# Reshaping a minibinder against a Lolium protein

The target is a reverse transcriptase zinc-binding domain-containing protein from Lolium.

Target sequence: MLLGGAKFTAAGAYRGMHSSGVAMPLTDTNWVNFAPLKVRVFFWIARHGNTRTRALLHRHGCLPSPRCPFCNEDEDQLHLFSRCARLTPLFAVGSPAAAVAGDLEGVCAALAGALQPHASLVRNSLVLLLLWIIWKSRNRMVFDDVRMRTRCMVAMLVDHCELWLHRLPCRASRRSVDAWLLQLRENAL

Starting binder: DPGKELFMYYFGLDDDEFSELYSSFSSDEIEKILSVFEKAKKKIKGKSPEESYKIFQDAFDDLD

Modelled complex:
């Protein structure tokens, strides 16, 4: 295998594991959303376990260390999206269960559970937005040596969400998202 | 196709995984993605692997 067996073949296993209220199984090709193309590709890569984490790059000989830029743990994909202590305040505001998830599907399920009031299109898109902001904030540290605090991550999330909302066809869903954004900002203060 | 090769390298994809991309994205969308990586090719000349990953990440972030 050219890429160390990064090929995603767990479709049947994850379908057997999906929980009530999960908006998107990882193998569901009908996962509707209004995220930009780059975010949809990023998520597709993450579903294949191929996010360019420091542990992955170290395993491939591209980096001298697998160490998370924020803590003493190795940065694999689960650490990036769930277990890193830097995310604890963010998950406390939105979805505490995401911090203890067992895999990416579990992270997505936990985030979606906190977004239950939203229609599926919106819920799926907001899960993608949260993962994207986690990734972008991590890249600020890796490449720019800027540690974004939770308040700044939420501010960036709000800015990105406002841009994504131009893609959203339904006004009722827009009001739902606006209410959620207001709530998220107040809770992150 | 140098755009394809760089995309596959950056994201660690094999040929089967790359072919699966067409079940999730249109041909036009894939051409946009690959064009980004092809344009970044000359910026990575002489760069370290870590510098190259930043250049690809910045180019990818500018997509749409």
């Amino acid at each position: 295998m050219l890429l160390g067996g990064a090929k995603f073949t767990a479709a049947g296993a994850y379908r057997g594991m999906h929980s009530s209220g999960v908006a998107m199984p990882l193998t569901d090709t009908n996962w509707v959303n209004f995220a930009p193309l780059k975010v949809r590709v990023f998520f597709w890569i993450a579903r294949h376990g191929n996010t360019r984490t420091r542990a992955l790059l170290h395993r491939h000989g591209c980096l001298p260390s697998p160490r998370c830029p924020f803590c003493n743990e190795d940065e694999d994909q689960l650490h990036l999206f769930s277990r890193c202590a830097r995310l604890t305040p963010l998950f406390a505001v939105g979805s505490p269960a995401a911090a203890v998830a067992g895999d990416l599907e579990g992270v997505c399920a936990a985030l979606a559970g906190a977004l239950q009031p939203h229609a599926s299109l919106v819920r799926n898109s907001l899960v993608l937005l949260l993962l994207w902001i986690i990734w972008k904030s991590r890249n600020r540290m890796v490449f720019d040596d800027v540690r974004m605090r939770t308040r700044c991550m939420v501010a960036m999330l709000v800015d990105h969400c406002e841009l994504w909302l131009h893609r959203l066809p339904c006004r009722a869903s827009r009001r739902s998202v606006d209410a959620w954004l207001l709530q998220l900002r107040e809770n992150a203060l | 196709d140098p755009g394809k090769e760089l995309f596959m390298y950056y994201f660690g994809l094999d040929d089967d995984e790359f072919s699966e991309l067409y079940s999730s994205f249109s041909s036009d969308e894939i051409e946009k993605i690959l064009s980004v990586f092809e344009k970044a090719k000359k910026k990575i000349k002489g760069k370290s692997p870590e510098e190259s990953y930043k250049i690809f990440q910045d180019a990818f972030d500018d997509l749409d």

All structures and effects on binding described here are computational predictions, not measurements.

## Aspartate 14 to methionine

My prediction is that aspartate 14 to methionine leaves binding about unchanged. The pose shifts, but neither side chain holds a contact with the target from this binder loop. The starting sequence remains the working design.

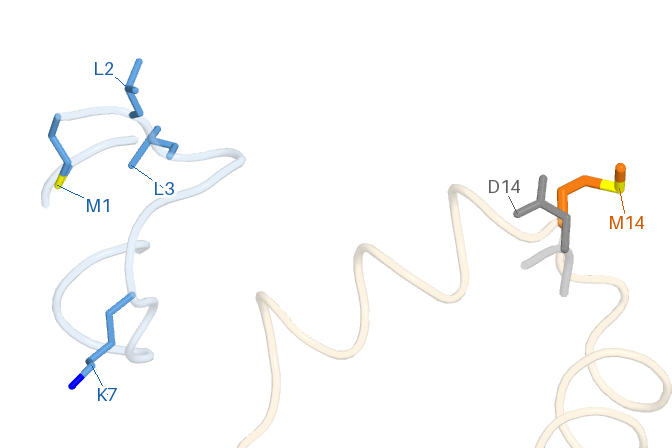
Aspartate 14 (old, gray) to methionine (new, orange), with target Met1, Leu2, Leu3 and Lys7 in blue. In every panel, a dashed line is a polar contact in that particular model; only those that persist from model to model count as bonds in the text.

## Leucine 13 to phenylalanine, glutamate 17 to glutamine, glutamate 20 to alanine

These substitutions are expected to leave affinity intact and are not kept. In a shifted pose, the binder's larger loop residue Phe13 adds target His48 and Asn50 to its contacts with Trp44 and Ile45. Binder positions 17 and 20, in helix 2, let go of His48, so gains may offset losses.

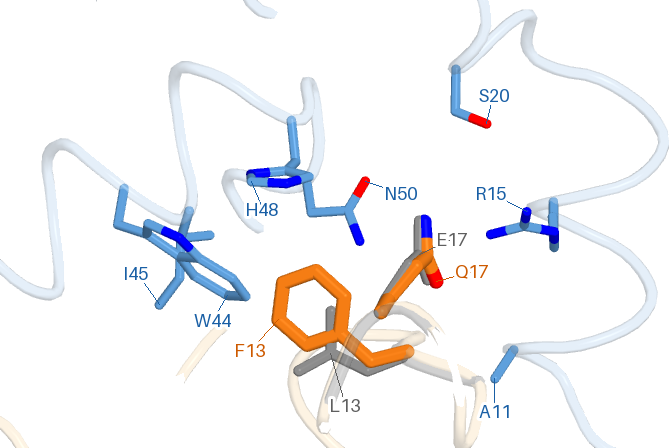
Leucine 13 to phenylalanine and glutamate 17 to glutamine, with target Trp44, Ile45, His48 and Asn50.

## Tyrosine 10 to leucine, glutamate 20 to lysine, glutamine 57 to methionine

In terms of predicted binding, this design is neither a gain nor a loss, and is set aside. Binder Leu10 stops packing against target Arg52 but keeps the backbone hydrogen bond. Binder Lys20 and Met57 give up hydrogen bonds to target His48 and Trp135, and the methionine's new nonpolar contact with target Phe42 perhaps compensates.

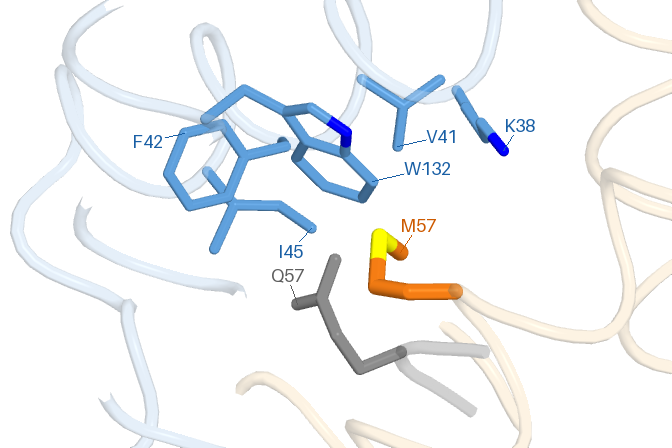
Glutamine 57 to methionine, with target Val41, Phe42 and Trp132.

## Leucine 21 to phenylalanine

I expect leucine 21 to phenylalanine to strengthen binding. From binder helix 2, leucine rests against target Trp44 alone, whereas the ring also reaches Val41, probably covering this hydrophobic helix face more fully. Elsewhere, binder Glu20 settles against Trp44 and binder Leu63 gains a backbone hydrogen bond to target Lys38, while binder Asp64 loses its salt bridge to target Arg167. This becomes the working design.

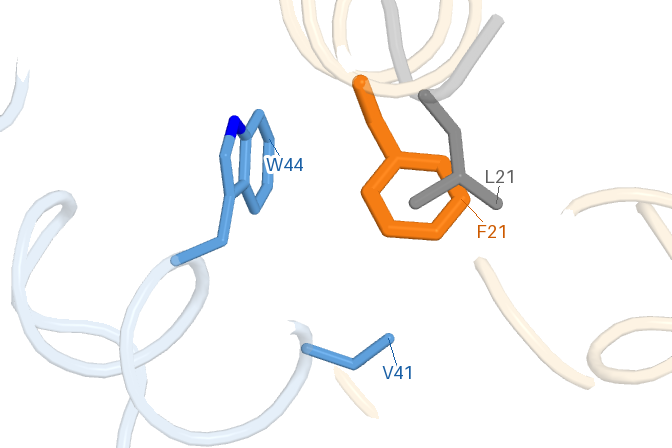
Leucine 21 to phenylalanine, with target Val41 and Trp44.

## Phenylalanine 7 to tyrosine, leucine 13 to serine, glutamate 50 to proline

Together these are expected to lower affinity sharply, and they are dropped. The binder's small, polar Ser13 loses target Trp44, Pro50 loses target Leu63, and position 7 stays marginal. Lost packing is a plausible cause, and proline might disturb helix 4, but the effects cannot be separated.

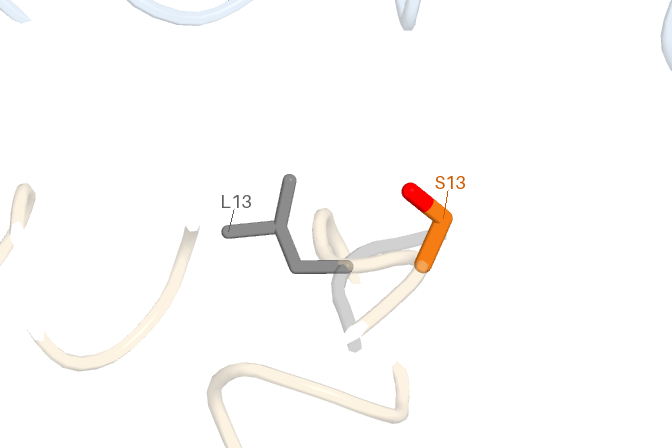
Leucine 13 to serine, with no target residue near enough to draw.

## Phenylalanine 21 to tryptophan

For predicted binding, phenylalanine 21 to tryptophan is level with the working design. The larger ring keeps target Trp44 but loses Val41, while binder Ser24 and Phe25 pick up target Trp31. Extra bulk seems to bring no net benefit, and Phe21 stays.

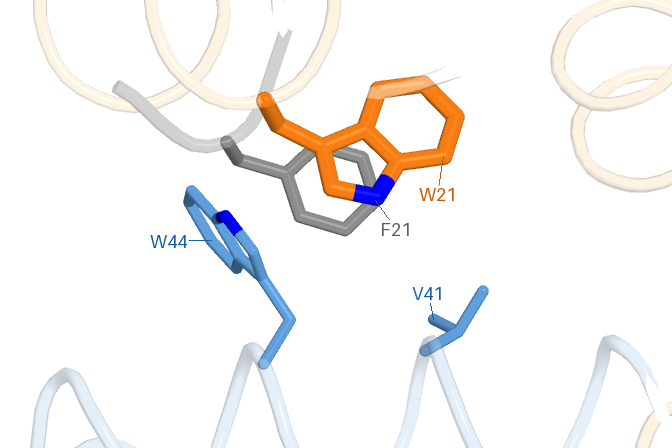
Phenylalanine 21 to tryptophan, with target Val41 and Trp44.

## Tyrosine 9 to asparagine, phenylalanine 21 to tyrosine, leucine 63 to tyrosine

My prediction is that this combination weakens binding, and it is discarded. Binder position 9 remains peripheral, and Tyr21 packs much as phenylalanine does. Near the binder's C terminus, Tyr63 hydrogen-bonds to the backbone of target Lys38 but leaves Leu37. Binder Asp61 also loses its salt bridge to target Lys136. Either loss could contribute.

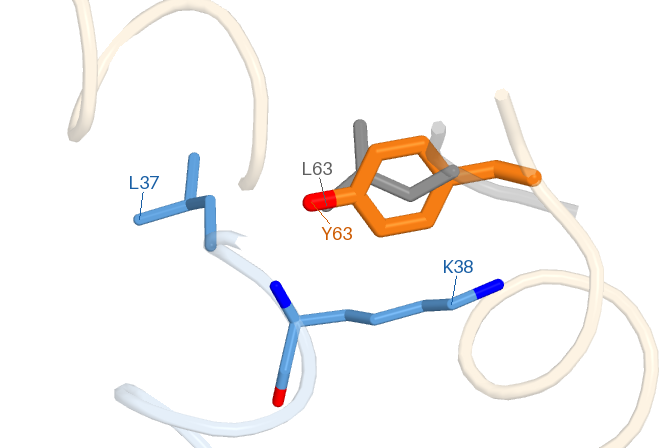
Leucine 63 to tyrosine, with target Leu37 and Lys38.

## Glutamate 17 to glutamine

Glutamate 17 to glutamine in the binder is expected to leave affinity intact and is not adopted. Both side chains merely graze target Trp44, with glutamine also brushing Asn50, so the charge probably matters little.

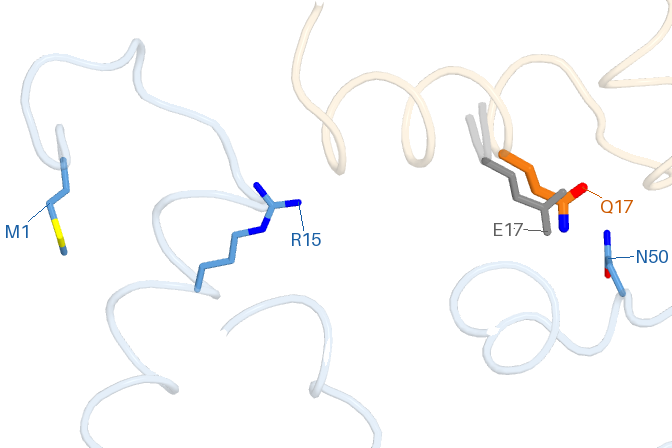
Glutamate 17 to glutamine, with target Met1, Arg15 and Asn50.

## Aspartate 61 to tyrosine

In modelled binding, aspartate 61 to tyrosine is a step backward. From binder helix 4, aspartate makes a salt bridge to target Lys136 and a backbone hydrogen bond to Lys38. Tyrosine trades these for packing against target Trp132 and Asn139 and a hydrogen bond to the latter, while binder Leu63 loosens its hold. The ring apparently cannot repay those losses, so Asp61 stays.

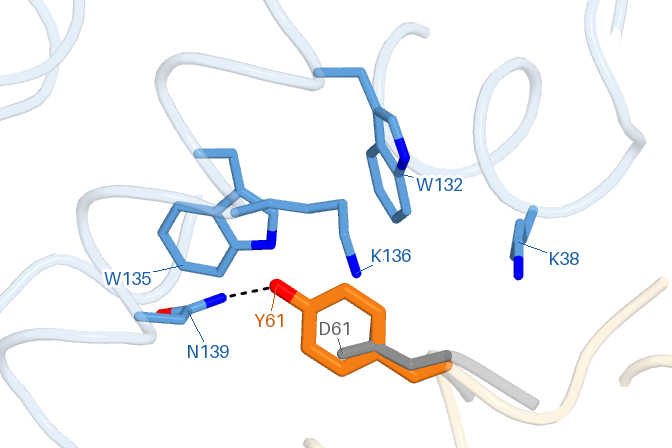
Aspartate 61 to tyrosine, with target Lys38, Trp132, Lys136 and Asn139.

## Glutamate 29 to isoleucine, glutamate 50 to leucine, tyrosine 53 to arginine

I expect these substitutions to weaken binding, and the working design stands. Binder Leu50 and Arg53 gain target Phe143 but leave target Leu63 and Arg52, respectively. In binder helix 3, uncharged Ile29 loses the salt bridge to target Arg40, and its neighbors Lys32 and Ile33 come off target Leu37. That loosened helix may explain the decline, though no substitution is isolated.

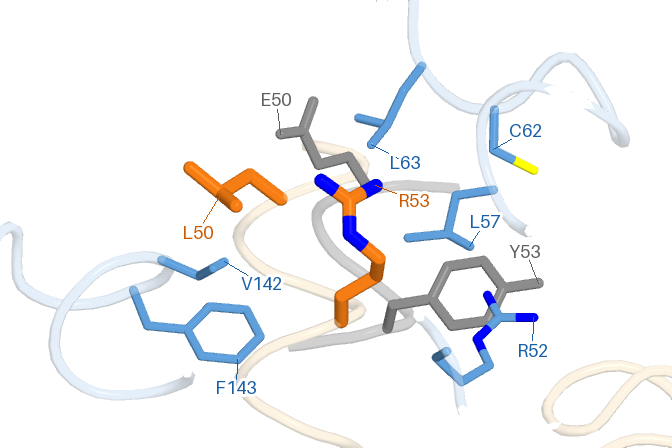
Tyrosine 53 to arginine and glutamate 50 to leucine, with target Arg52, Leu57, Leu63 and Phe143.

## Phenylalanine 25 to tryptophan

Phenylalanine 25 to tryptophan is expected to leave affinity about the same. Either ring in this binder loop lies against target Leu37, Arg40, Val41 and Trp44. Tryptophan adds target Trp31, but binder Phe21 slips off Val41 and hydrogen bonds rearrange elsewhere, perhaps cancelling the gain. Phe25 is retained.

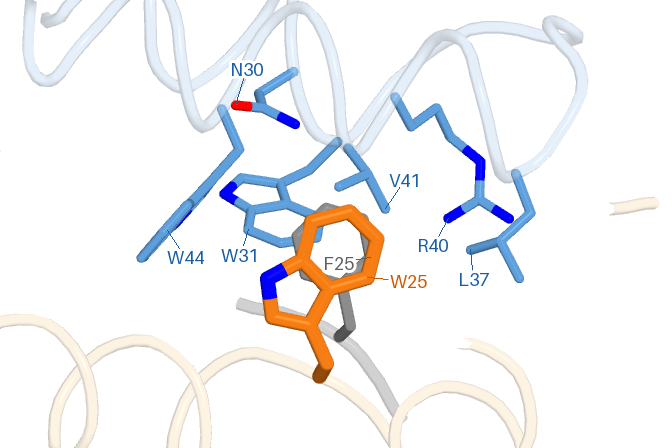
Phenylalanine 25 to tryptophan, with target Trp31, Leu37, Arg40, Val41 and Trp44.

## Phenylalanine 11 to asparagine, glutamate 17 to glutamine, phenylalanine 25 to histidine

In predicted binding, this design is a large step backward and is dropped. Binder His25 abandons the whole patch that phenylalanine covers and touches only target Trp31. Binder Asn11 keeps target Ile45 and Asn50 but loses a backbone hydrogen bond to Arg52. Since Gln17 is neutral alone, I suspect the other two, especially the smaller, more polar ring at 25.

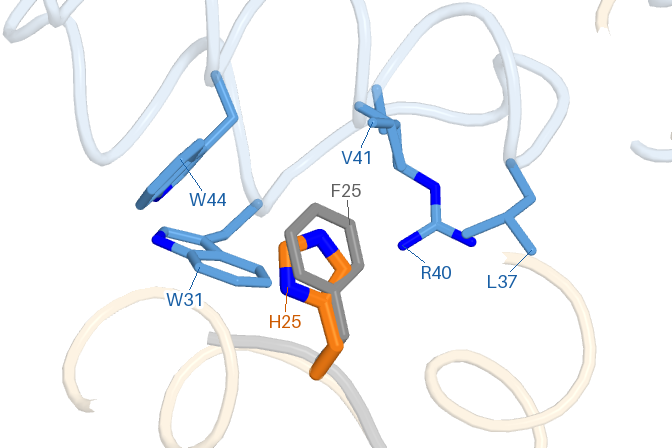
Phenylalanine 25 to histidine, with target Trp31, Leu37, Arg40, Val41 and Trp44.

## Phenylalanine 11 to histidine, tyrosine 53 to serine, phenylalanine 56 to isoleucine

My prediction is that these substitutions strengthen binding. In binder helix 4, Tyr53 leans on target Arg52 and Leu57, whereas the compact serine hydrogen-bonds to Arg52 and meets target Phe143. In helix 1, His11 retains target Ile45 and Asn50 but loses the backbone bond to Arg52, and binder Gly12 gains one to Asn50.

Binder position 56 has no lasting target contact with either side chain, so any effect is presumably indirect. Smaller residues may let the binder seat better, but the credit belongs to the group, and all three enter the working design.

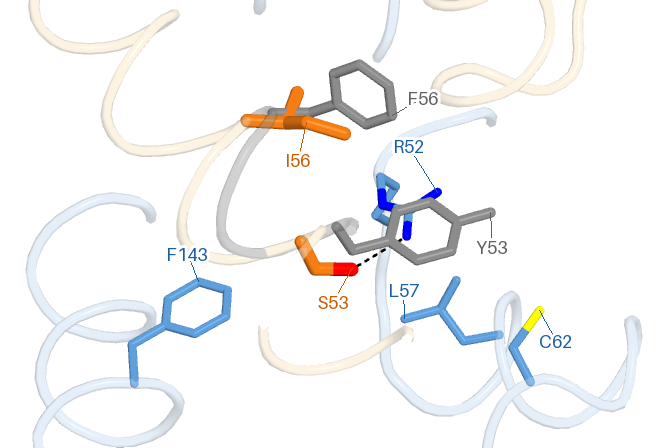
Tyrosine 53 to serine and phenylalanine 56 to isoleucine, with target Arg52, Leu57 and Phe143.

## Aspartate 14 to serine, glutamate 17 to glutamine, glutamate 20 to alanine

This set is expected to leave affinity intact and is not carried forward. Binder Ser14 stays clear of the target. Binder Gln17 gains a hydrogen bond to target Asn50, possibly balancing the one to His48 that Ala20 cannot make.

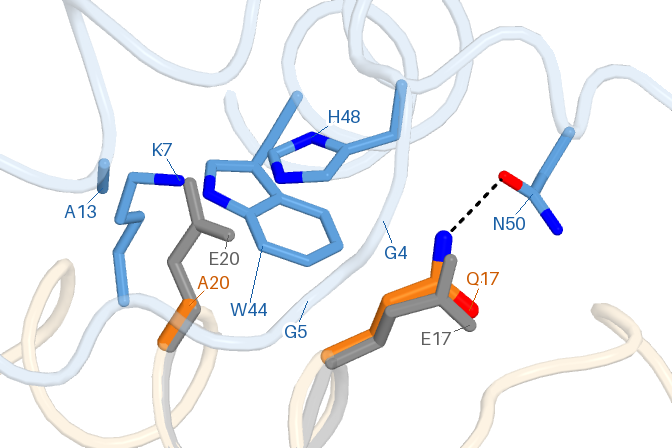
Glutamate 17 to glutamine and glutamate 20 to alanine, with target Trp44, His48 and Asn50.

## Glutamate 17 to glutamine, glutamate 50 to isoleucine, aspartate 62 to leucine

In terms of predicted binding, this is neither a gain nor a loss, and the working design stands. Binder positions 17 and 50 only skim the target and 62 makes no stable contact, so the added hydrophobic surface probably finds little to bury against.

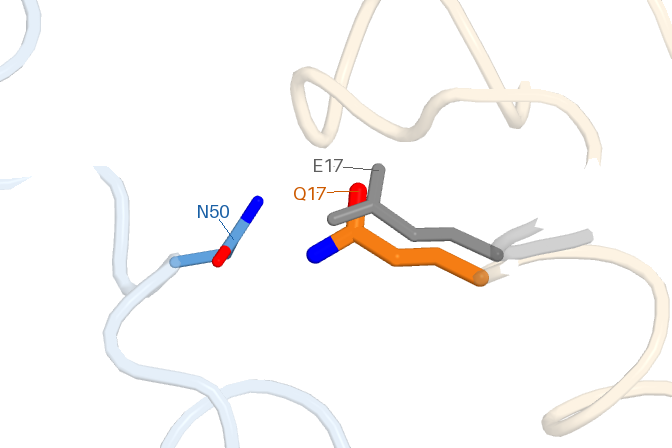
Glutamate 17 to glutamine, with target Asn50.

## Phenylalanine 60 to leucine

I expect phenylalanine 60 to leucine to leave binding about unchanged. The ring in binder helix 4 lies against target Lys38, Val41 and Trp132, while leucine scarcely reaches Lys38. The contacts do not explain why this loss is tolerated. Phe60 stays.

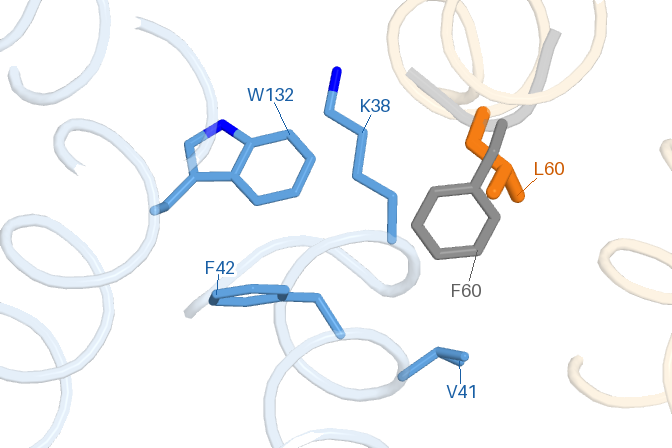
Phenylalanine 60 to leucine, with target Lys38, Val41, Phe42 and Trp132.

## The resulting binder and what the target favors

The best design combines leucine 21 to phenylalanine with phenylalanine 11 to histidine, tyrosine 53 to serine and phenylalanine 56 to isoleucine. It is predicted to bind far better than the starting binder, through a confidently modelled interface.

Final binder: DPGKELFMYYHGLDDDEFSEFYSSFSSDEIEKILSVFEKAKKKIKGKSPEESSKIIQDAFDDLD

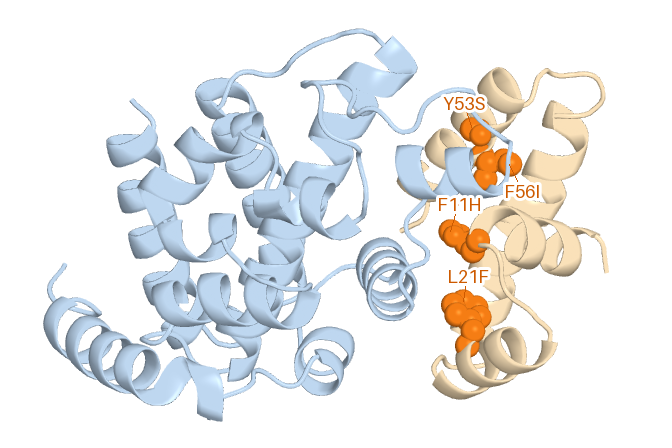
The final complex, with the target pale blue, the binder pale orange and the substituted side chains as orange spheres.

The predictions favor hydrophobic cover over target Leu37, Val41 and Trp44. Phenylalanines at binder positions 21 and 25 supply it, supported by Leu13 and Ile33, and tryptophan at 21 or 25 is tolerated without gain. Around this patch they favor acidic side chains facing basic ones: binder Asp61 against target Lys136 and, less certainly, binder Glu29 against target Arg40. They also favor binder His11, Ser53 and Ile56 as a set, with hydrogen bonds to target Asn50 and Arg52.

The predictions argue against tyrosine at binder position 61 and, from combined substitutions only, against smaller polar residues at 13 and 25 or proline at 50. The substitutions tried at 14, 17, 20, 60 and 62 appear to matter little, and an added contact is expected to help only if it outweighs what is lost elsewhere.